Student: A valine sits between a proline and an aspartate in a loop of our target, a ferredoxin from Actinomycetes. The target sequence is: MAYVVTEACIDVQDRACMEECPVDCIYPGERMMYIHPDECVDCGKCMPACPSEAIHWEHKMPPEHQDFVEANALFVREQGFSGGGEDADPADGDHPIVARRRPR

The starting nanobody is: QVQLQESGGGLVQPGGSLRLSCAASGFPLSSYSMYWVRQAPEKGLEWVSTIKSRTGKIYYKDSVKGRFTVSRDNAKNTLYLQMNSLKPEDAAQYYCAKRGKGRLGGERPFDSRGQGTQVTVSS

Co-folded model of the target and the binder:
């Protein structure tokens, strides 16, 4: 199980979650931050750090955000992120459910 | 080449203490985030603690906080884990691990670790 970044992060990307992650498993897309589920250690420190309250624990995921569980996982795996968080190369775009959201 | 060598494990009674060492070679310890992880028999790797390279902030798994202390000696290029008030559930093979920088390609976290050192807690 992992923590998951959801809709409220889109076009905000405060990045406090990256600073609090002890294993640096949170990666920036163009519009949203993404948590790598295979790297996450379930410490939970990212959730209270997010000012937009965008981060939820997978076990307590609101039904309206369930699609973000897959979005976090597929995006980071398809981008090939492996370590580094803020030191990782910038991602190309976002997962489709994020990318198709109208910008403000 | 990058190498990590853990030592300092052993047999202790509940409530006892051990100090683990992680000697690093091939890279400066202070330039990378470093982790302590552990693995009990028939279990996966469990994260124990982190020291982050950029901030120097130290994080602990809740179950060891207050009992374990991470430190490093940059002159000796060595990371330490002081373990106090040891419990039977702390028994495991302990590893230090180095976080990679700028690498992509699906490498899992904690793959860059040493051979480990055994901690056994029994009366």
């Amino acid at each position: 199980m992992a923590y998951v970044v959801t809709e409220a992060c889109i076009d905000v990307q405060d990045r406090a979650c990256m600073e609090e992650c002890p294993v640096d498993c949170i990666y920036p897309g163009e519009r949203m931050m993404y948590i790598h589920p295979d790297e996450c250690v379930d410490c939970g420190k990212c959730m209270p750090a997010c000012p937009s309250e965008a981060i939820h624990w997978e076990h307590k995921m609101p039904p309206e955000h369930q699609d973000f569980v897959e979005a976090n996982a597929l995006f980071v795996r398809e981008q090939g992120f492996s370590g580094g968080g803020e030191d990782a190369d910038p991602a190309d775009g976002d997962h489709p459910i994020v990318a198709r959201r109208r910008p403000r | 080449q990058v190498q990590l060598q853990e030592s300092g494990g052993g047999l202790v009674q509940p409530g006892g203490s051990l100090r683990l060492s992680c000697a690093a070679s091939g890279f400066p310890l202070s330039s990378y985030s470093m982790y302590w992880v552990r693995q009990a028999p028939e279990k996966g790797l469990e994260w124990v603690s982190t020291i982050k390279s950029r901030t120097g902030k130290i994080y602990y798994k809740d179950s060891v906080k207050g009992r374990f202390t991470v430190s490093r000696d940059n002159a000796k290029n060595t990371l330490y884990l002081q373990m106090n008030s040891l419990k039977p559930e702390d028994a495991a093979q302990y590893y230090c691990a180095k976080r990679g920088k700028g690498r992509l390609g699906g490498e899992r976290p904690f793959d860059s670790r040493g051979q480990g050192t055994q901690v056994t807690v029994s009366s």

How does it meet that valine?

Tutor: Every structure and binding outcome here is a computed prediction, not a measurement. The valine is target Val23, and binder Tyr35, Trp47 and Phe110 gather around it, numbering each chain sequentially. Basic binder residues pair with the target's acidic Glu20, Asp24, Glu39, Glu86 and Asp87, while the binder's CDR3 loop follows a glycine-rich stretch around target Ser82. Each mutant is made from the best design so far, called the reference, and compared with it.

Student: What does K52R in CDR2 do?

Tutor: It gives a better predicted binder, which becomes the reference. Lys52 hydrogen-bonds to the backbone of target Glu19 and Cys21 and forms a salt bridge with Asp24. Arg52 bonds to the backbone of Met18 and Cys21, lies against Asp24 and pairs with both Asp24 and Glu86. Its broad guanidinium group probably serves more partners at once. Binder Arg103 also gains a hydrogen bond to target Gln79.

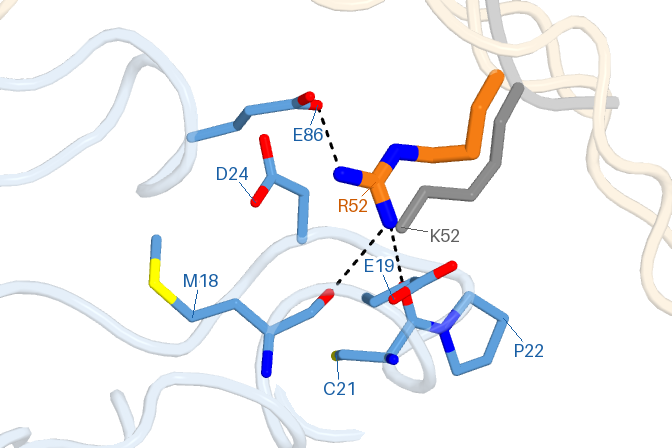
K52R, with the old side chain gray, the new one orange, and target Met18, Glu19, Cys21, Pro22, Asp24 and Glu86 blue. The close-ups each come from a single predicted structure, whose polar contacts are dashed; a bond that most other predictions lack is treated as absent in the text.

Student: And E107R in CDR3?

Tutor: The modelled interaction gets weaker, so Glu107 stays. The glutamate only brushes target Ser82, and the arginine only brushes Ser82 and Glu39, forming no salt bridge. Such faint contacts don't explain the loss.

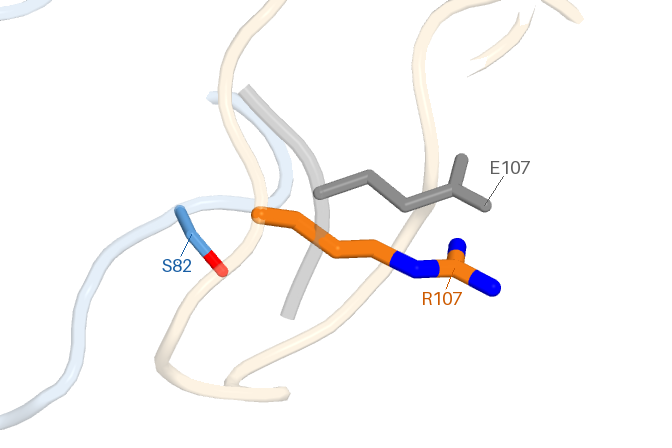
E107R beside target Ser82.

Student: What about F110Y, further along CDR3?

Tutor: That mutant is predicted to bind more weakly. Phe110 rests against target Val23 and Val41, whereas tyrosine hardly reaches either, and binder Arg52 loses its bond to the target's Met18 backbone. The added hydroxyl probably suits this nonpolar patch poorly.

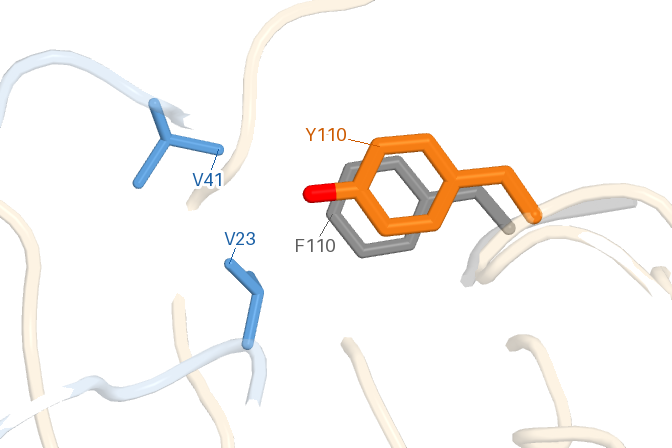
F110Y with target Val23 and Val41.

Student: Suppose CDR3 takes R99E, R103P and G106T together.

Tutor: They are predicted to destabilize the complex greatly, and the mutant cannot be placed reliably on the target. In the reference, Arg99 hydrogen-bonds to target Tyr27 and the backbone of Val23 and Asp24, and pairs with Glu39. Binder Arg103 engages target Gln79, Phe81 and Ser82, and the backbone of binder Gly106 also bonds to Ser82. Reversing a charge beside Glu39 could hurt, as could stiffening the loop, but the effects can't be separated here.

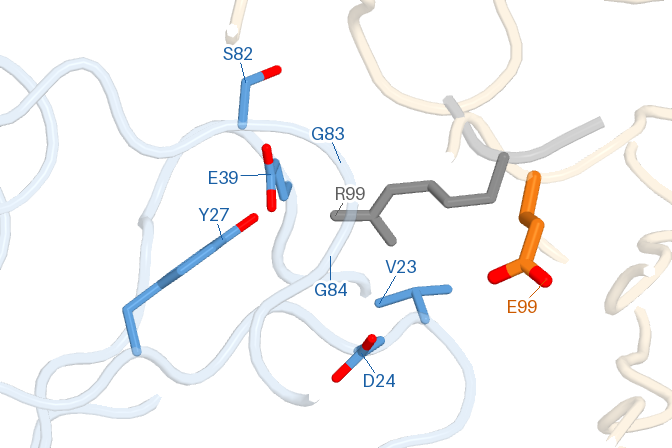
R99E among target Val23, Asp24, Tyr27, Glu39 and Gly83.

Student: How does R52F fare?

Tutor: It is a far poorer predicted binder, with no dependable bound structure. Phenylalanine is large, but it can neither donate Arg52's hydrogen bonds to the target backbone nor pair with target Asp24 and Glu86. Bulk alone seems insufficient in this polar spot.

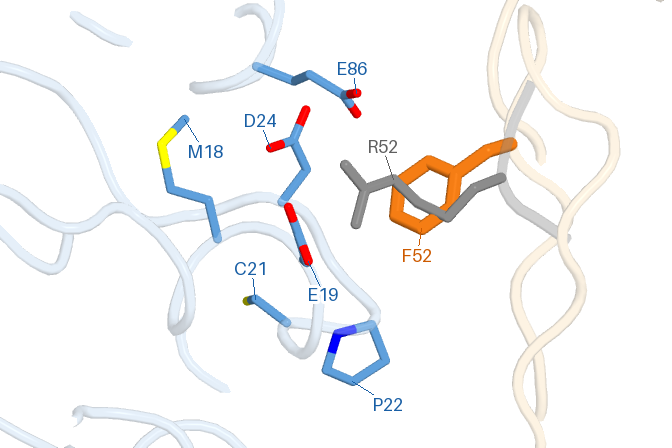
R52F near target Met18, Cys21, Asp24 and Glu86.

Student: What of Y35W in CDR1, with T50Y and R52L in CDR2?

Tutor: The modelled interaction gets much weaker, and how the chains would meet is uncertain. In the reference, Tyr35 touches target Val23, while Thr50 sits against target Pro22 and bonds to its backbone. Larger side chains may crowd that loop, and leucine lacks Arg52's charge and hydrogen-bond donors. No single change can be assigned the blame.

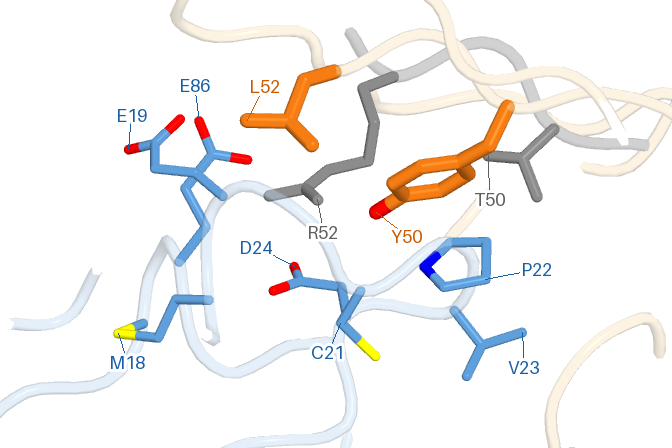
R52L and T50Y with target Cys21, Pro22, Val23, Asp24 and Glu86.

Student: What happens with G102S in CDR3?

Tutor: It is predicted to destabilize the complex. Glycine and serine both just graze target Ser82 and Gly83, but neighbouring binder Arg103 loses a hydrogen bond to target Gln79 and its packing against Phe81. Adding a side chain may alter the loop's shape.

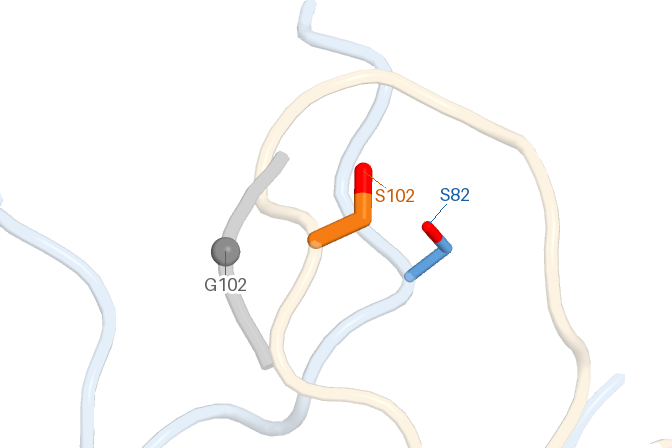
G102S next to target Ser82.

Student: And proline there, G102P?

Tutor: This too is a poorer predicted binder. Pro102 gains contact with target Asp87, and binder Arg99 settles against target Gly83, yet binder Arg103 loses the same interactions as with serine. That shared loss suggests glycine permits a backbone shape that both replacements disturb.

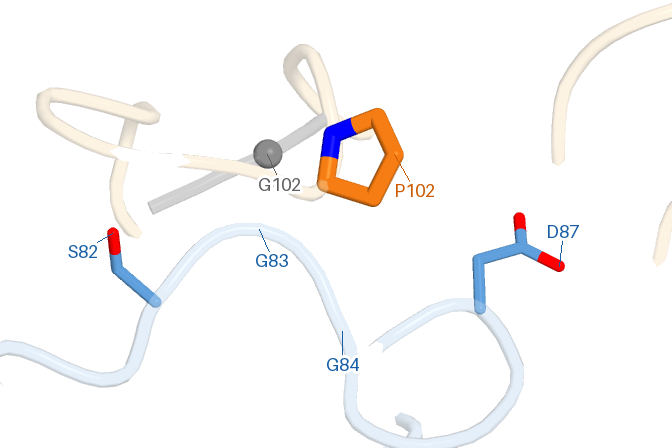
G102P with target Ser82, Gly83, Gly84 and Asp87.

Student: How about E107Y?

Tutor: The mutant is predicted to bind more weakly. Where Glu107 skims target Ser82, tyrosine skims Ser82 and Gly83, so the ring finds no firm seat. The contacts offer no clear cause for the decline.

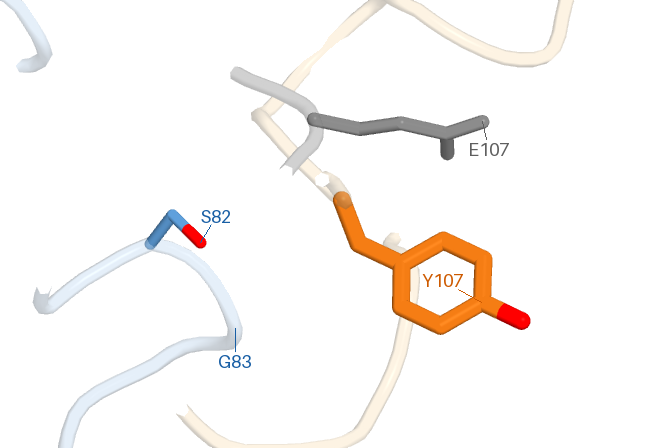
E107Y alongside target Ser82 and Gly83.

Student: What does R99V do by itself?

Tutor: It makes a much poorer predicted binder, without a trustworthy bound arrangement. A short, nonpolar valine cannot reproduce Arg99's bonds to target Tyr27 and the Val23 and Asp24 backbone, or its salt bridge to Glu39. Because this change comes alone, it points directly to the importance of Arg99.

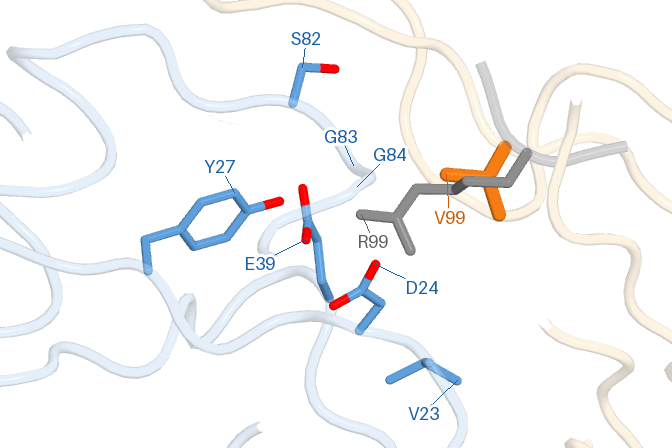
R99V among target Val23, Asp24, Tyr27, Glu39 and Gly83.

Student: And R54K in CDR2, combined with R99E and R103P?

Tutor: The modelled interaction gets weaker. Lys54 preserves Arg54's packing against target Glu86 and its salt bridge to Asp87. Binder Glu99 and Pro103, however, make no lasting contact where the arginines were well connected, although binder Lys101 now leans on target Asp87. The loss is smaller than when G106T accompanies those two changes, for reasons the contacts don't reveal.

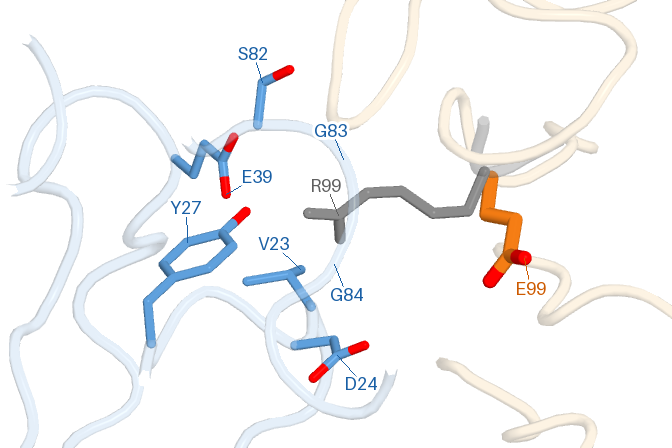
R99E with target Val23, Asp24, Tyr27, Glu39 and Ser82.

Student: What comes of K57R in CDR2?

Tutor: This mutant is predicted to bind more tightly, so the reference now carries K52R and K57R. Arg57 retains the lysine's salt bridge to target Glu20 and adds a hydrogen bond to the backbone of Glu19. Arginine seems able to engage both an acid and the main chain of this helical stretch.

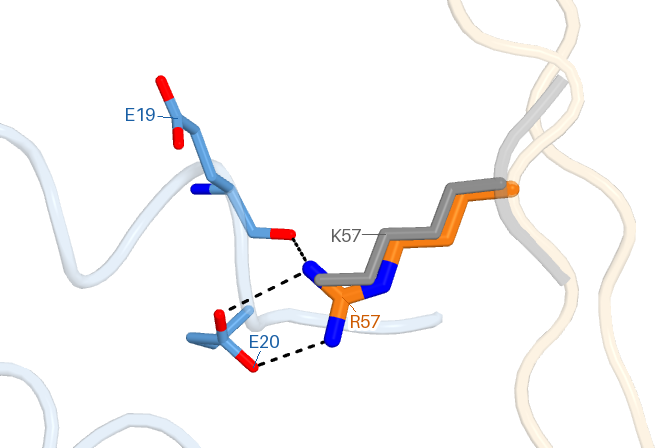
K57R beside target Glu19 and Glu20.

Student: What if R52K now restores the starting lysine?

Tutor: That is predicted to destabilize the complex, and Arg52 stays. Lysine still bonds to the backbone of target Met18 and Cys21 and pairs with Glu86, but gives up the packing and salt bridge with Asp24. Binder Arg54 also loses its bridge to target Asp87. New packing, of Lys52 against target Pro22 and binder Trp47 against target Val23, apparently doesn't compensate. In both comparisons, lysine pairs with either Asp24 or Glu86, where arginine spans them.

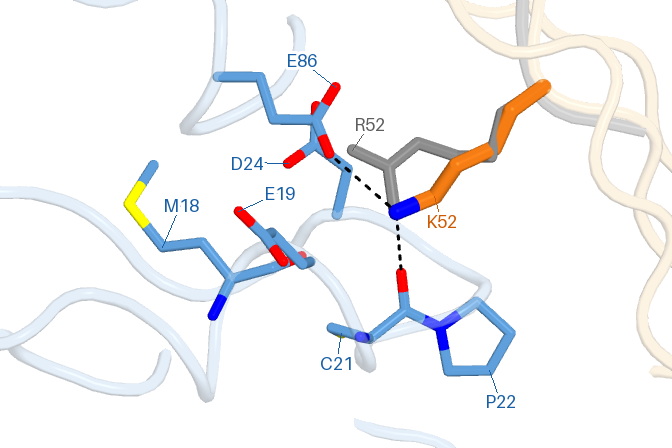
R52K near target Met18, Cys21, Pro22, Asp24 and Glu86.

Student: How does Y32A in CDR1 do with K101E and E107R in CDR3?

Tutor: Together they are predicted to stabilize the complex, and all three enter the reference. Binder position 32 has no stable target contact before or after, and position 101 loses a glancing one with target Gly83. Whereas Glu107 only grazes target Glu39 and Ser82, Arg107 lies against Gly83 and makes a backbone-to-backbone hydrogen bond with it. Binder Pro109 also gains contact with target Val23. In exchange, binder Arg52, Arg99 and Arg103 lose their links to target Met18, Tyr27 and Phe81, respectively.

Since E107R alone was unfavorable earlier, context appears to matter. Perhaps replacing Lys101 with an acid helps this basic loop accommodate another arginine, but no mutant isolates that effect.

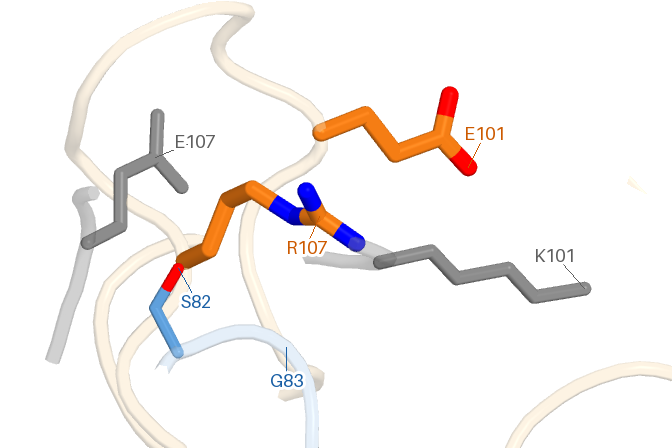
E107R and K101E with target Ser82 and Gly83.

Student: What about R52W, R57Q and R107H together?

Tutor: The mutant is predicted to bind far more weakly, and no convincing placement emerges. It removes the charges that pair binder Arg52 with target Glu86 and binder Arg57 with target Glu20, along with the arginine resting on target Gly83. Poorer charge matching is a plausible cause, though each change's share is unknown.

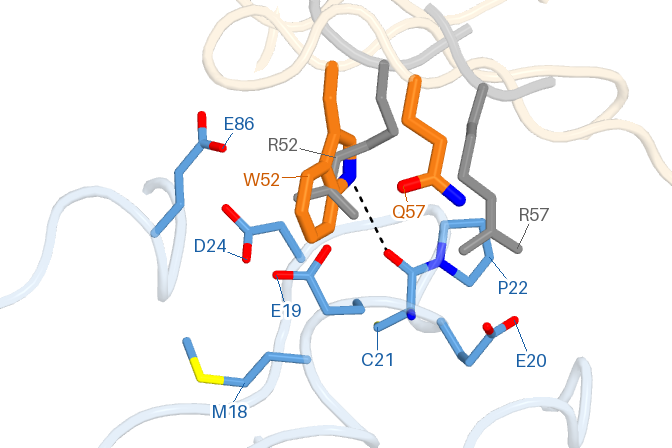
R52W and R57Q with target Glu19, Glu20, Cys21, Asp24 and Glu86.

Student: And Y35F, which removes a hydroxyl?

Tutor: The modelled interaction gets much weaker. Either ring sits against target Val23. Binder Arg107 loses its packing against target Gly83, while binder Arg52 and Arg99 regain their bonds to target Met18 and Tyr27. These shifts don't readily explain so large a drop. The hydroxyl might help organize the binder's own loops, but that is conjecture.

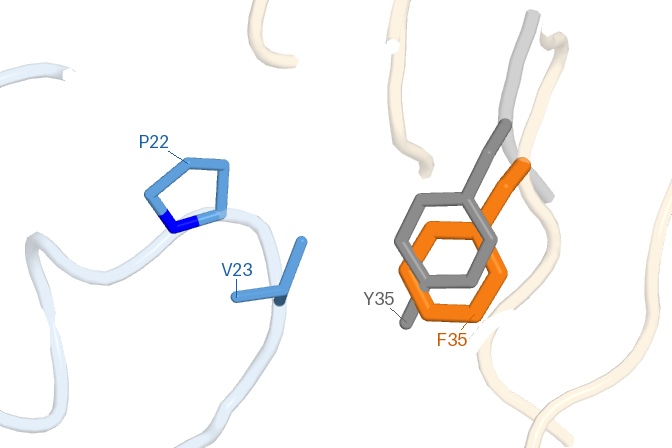
Y35F beside target Pro22 and Val23.

Student: What does the reversal R107E do?

Tutor: It yields a far poorer predicted binder, so the reference stands. The backbone bond and packing with target Gly83 give way to a faint touch on Ser82, and binder Arg108 loses its salt bridge to target Asp38. This isolates Arg107 as valuable in the present background. Glutamate has the same backbone atoms, so the arginine side chain probably acts by positioning the loop.

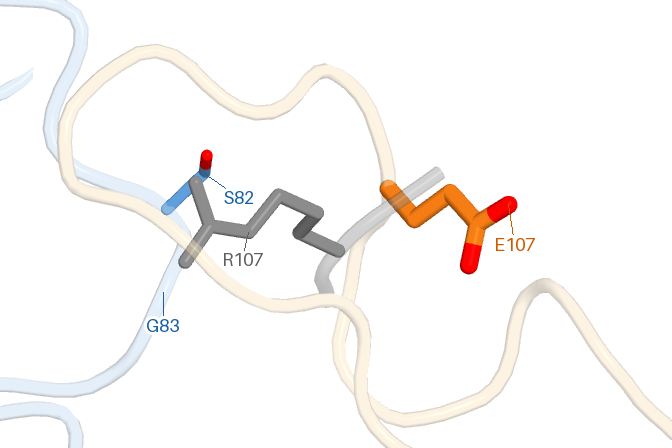
R107E next to target Ser82 and Gly83.

Student: Which design is best overall?

Tutor: The one carrying Y32A, K52R, K57R, K101E and E107R. It is a far better predicted binder than the start, and its interface is modelled with confidence. Its sequence is: QVQLQESGGGLVQPGGSLRLSCAASGFPLSSASMYWVRQAPEKGLEWVSTIRSRTGRIYYKDSVKGRFTVSRDNAKNTLYLQMNSLKPEDAAQYYCAKRGEGRLGGRRPFDSRGQGTQVTVSS

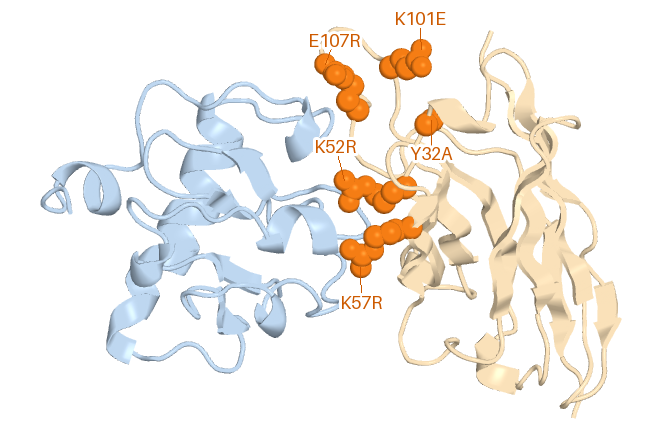
The whole final complex, with the target pale blue, the binder pale orange and side chains that differ from the start as orange spheres.

Student: So what does this target want from a binder?

Tutor: The predictions favor a nonpolar centre bordered by arginines. Binder Tyr35, Trp47, Pro109 and Phe110 cover the patch formed by target Pro22, Val23 and Val41, while binder Thr50 and Tyr59 add packing and hydrogen bonds to the target backbone. Around them, binder Arg52, Arg57 and Arg99 each combine bonding to the target backbone with a salt bridge, to Glu86, Glu20 and Glu39 respectively. Binder Arg108 pairs with target Asp38, and binder Asp62 with target Lys45. CDR3 does best with glycine at 102, and with arginine at 107 when Ala32, Arg57 and Glu101 are also present.

The predictions disfavor lysine or hydrophobic residues at binder position 52, short or acidic ones at 99, and serine or proline at 102. They also discourage treating similar aromatic rings as interchangeable: beside target Val23, they favor tyrosine at binder position 35 and phenylalanine at 110.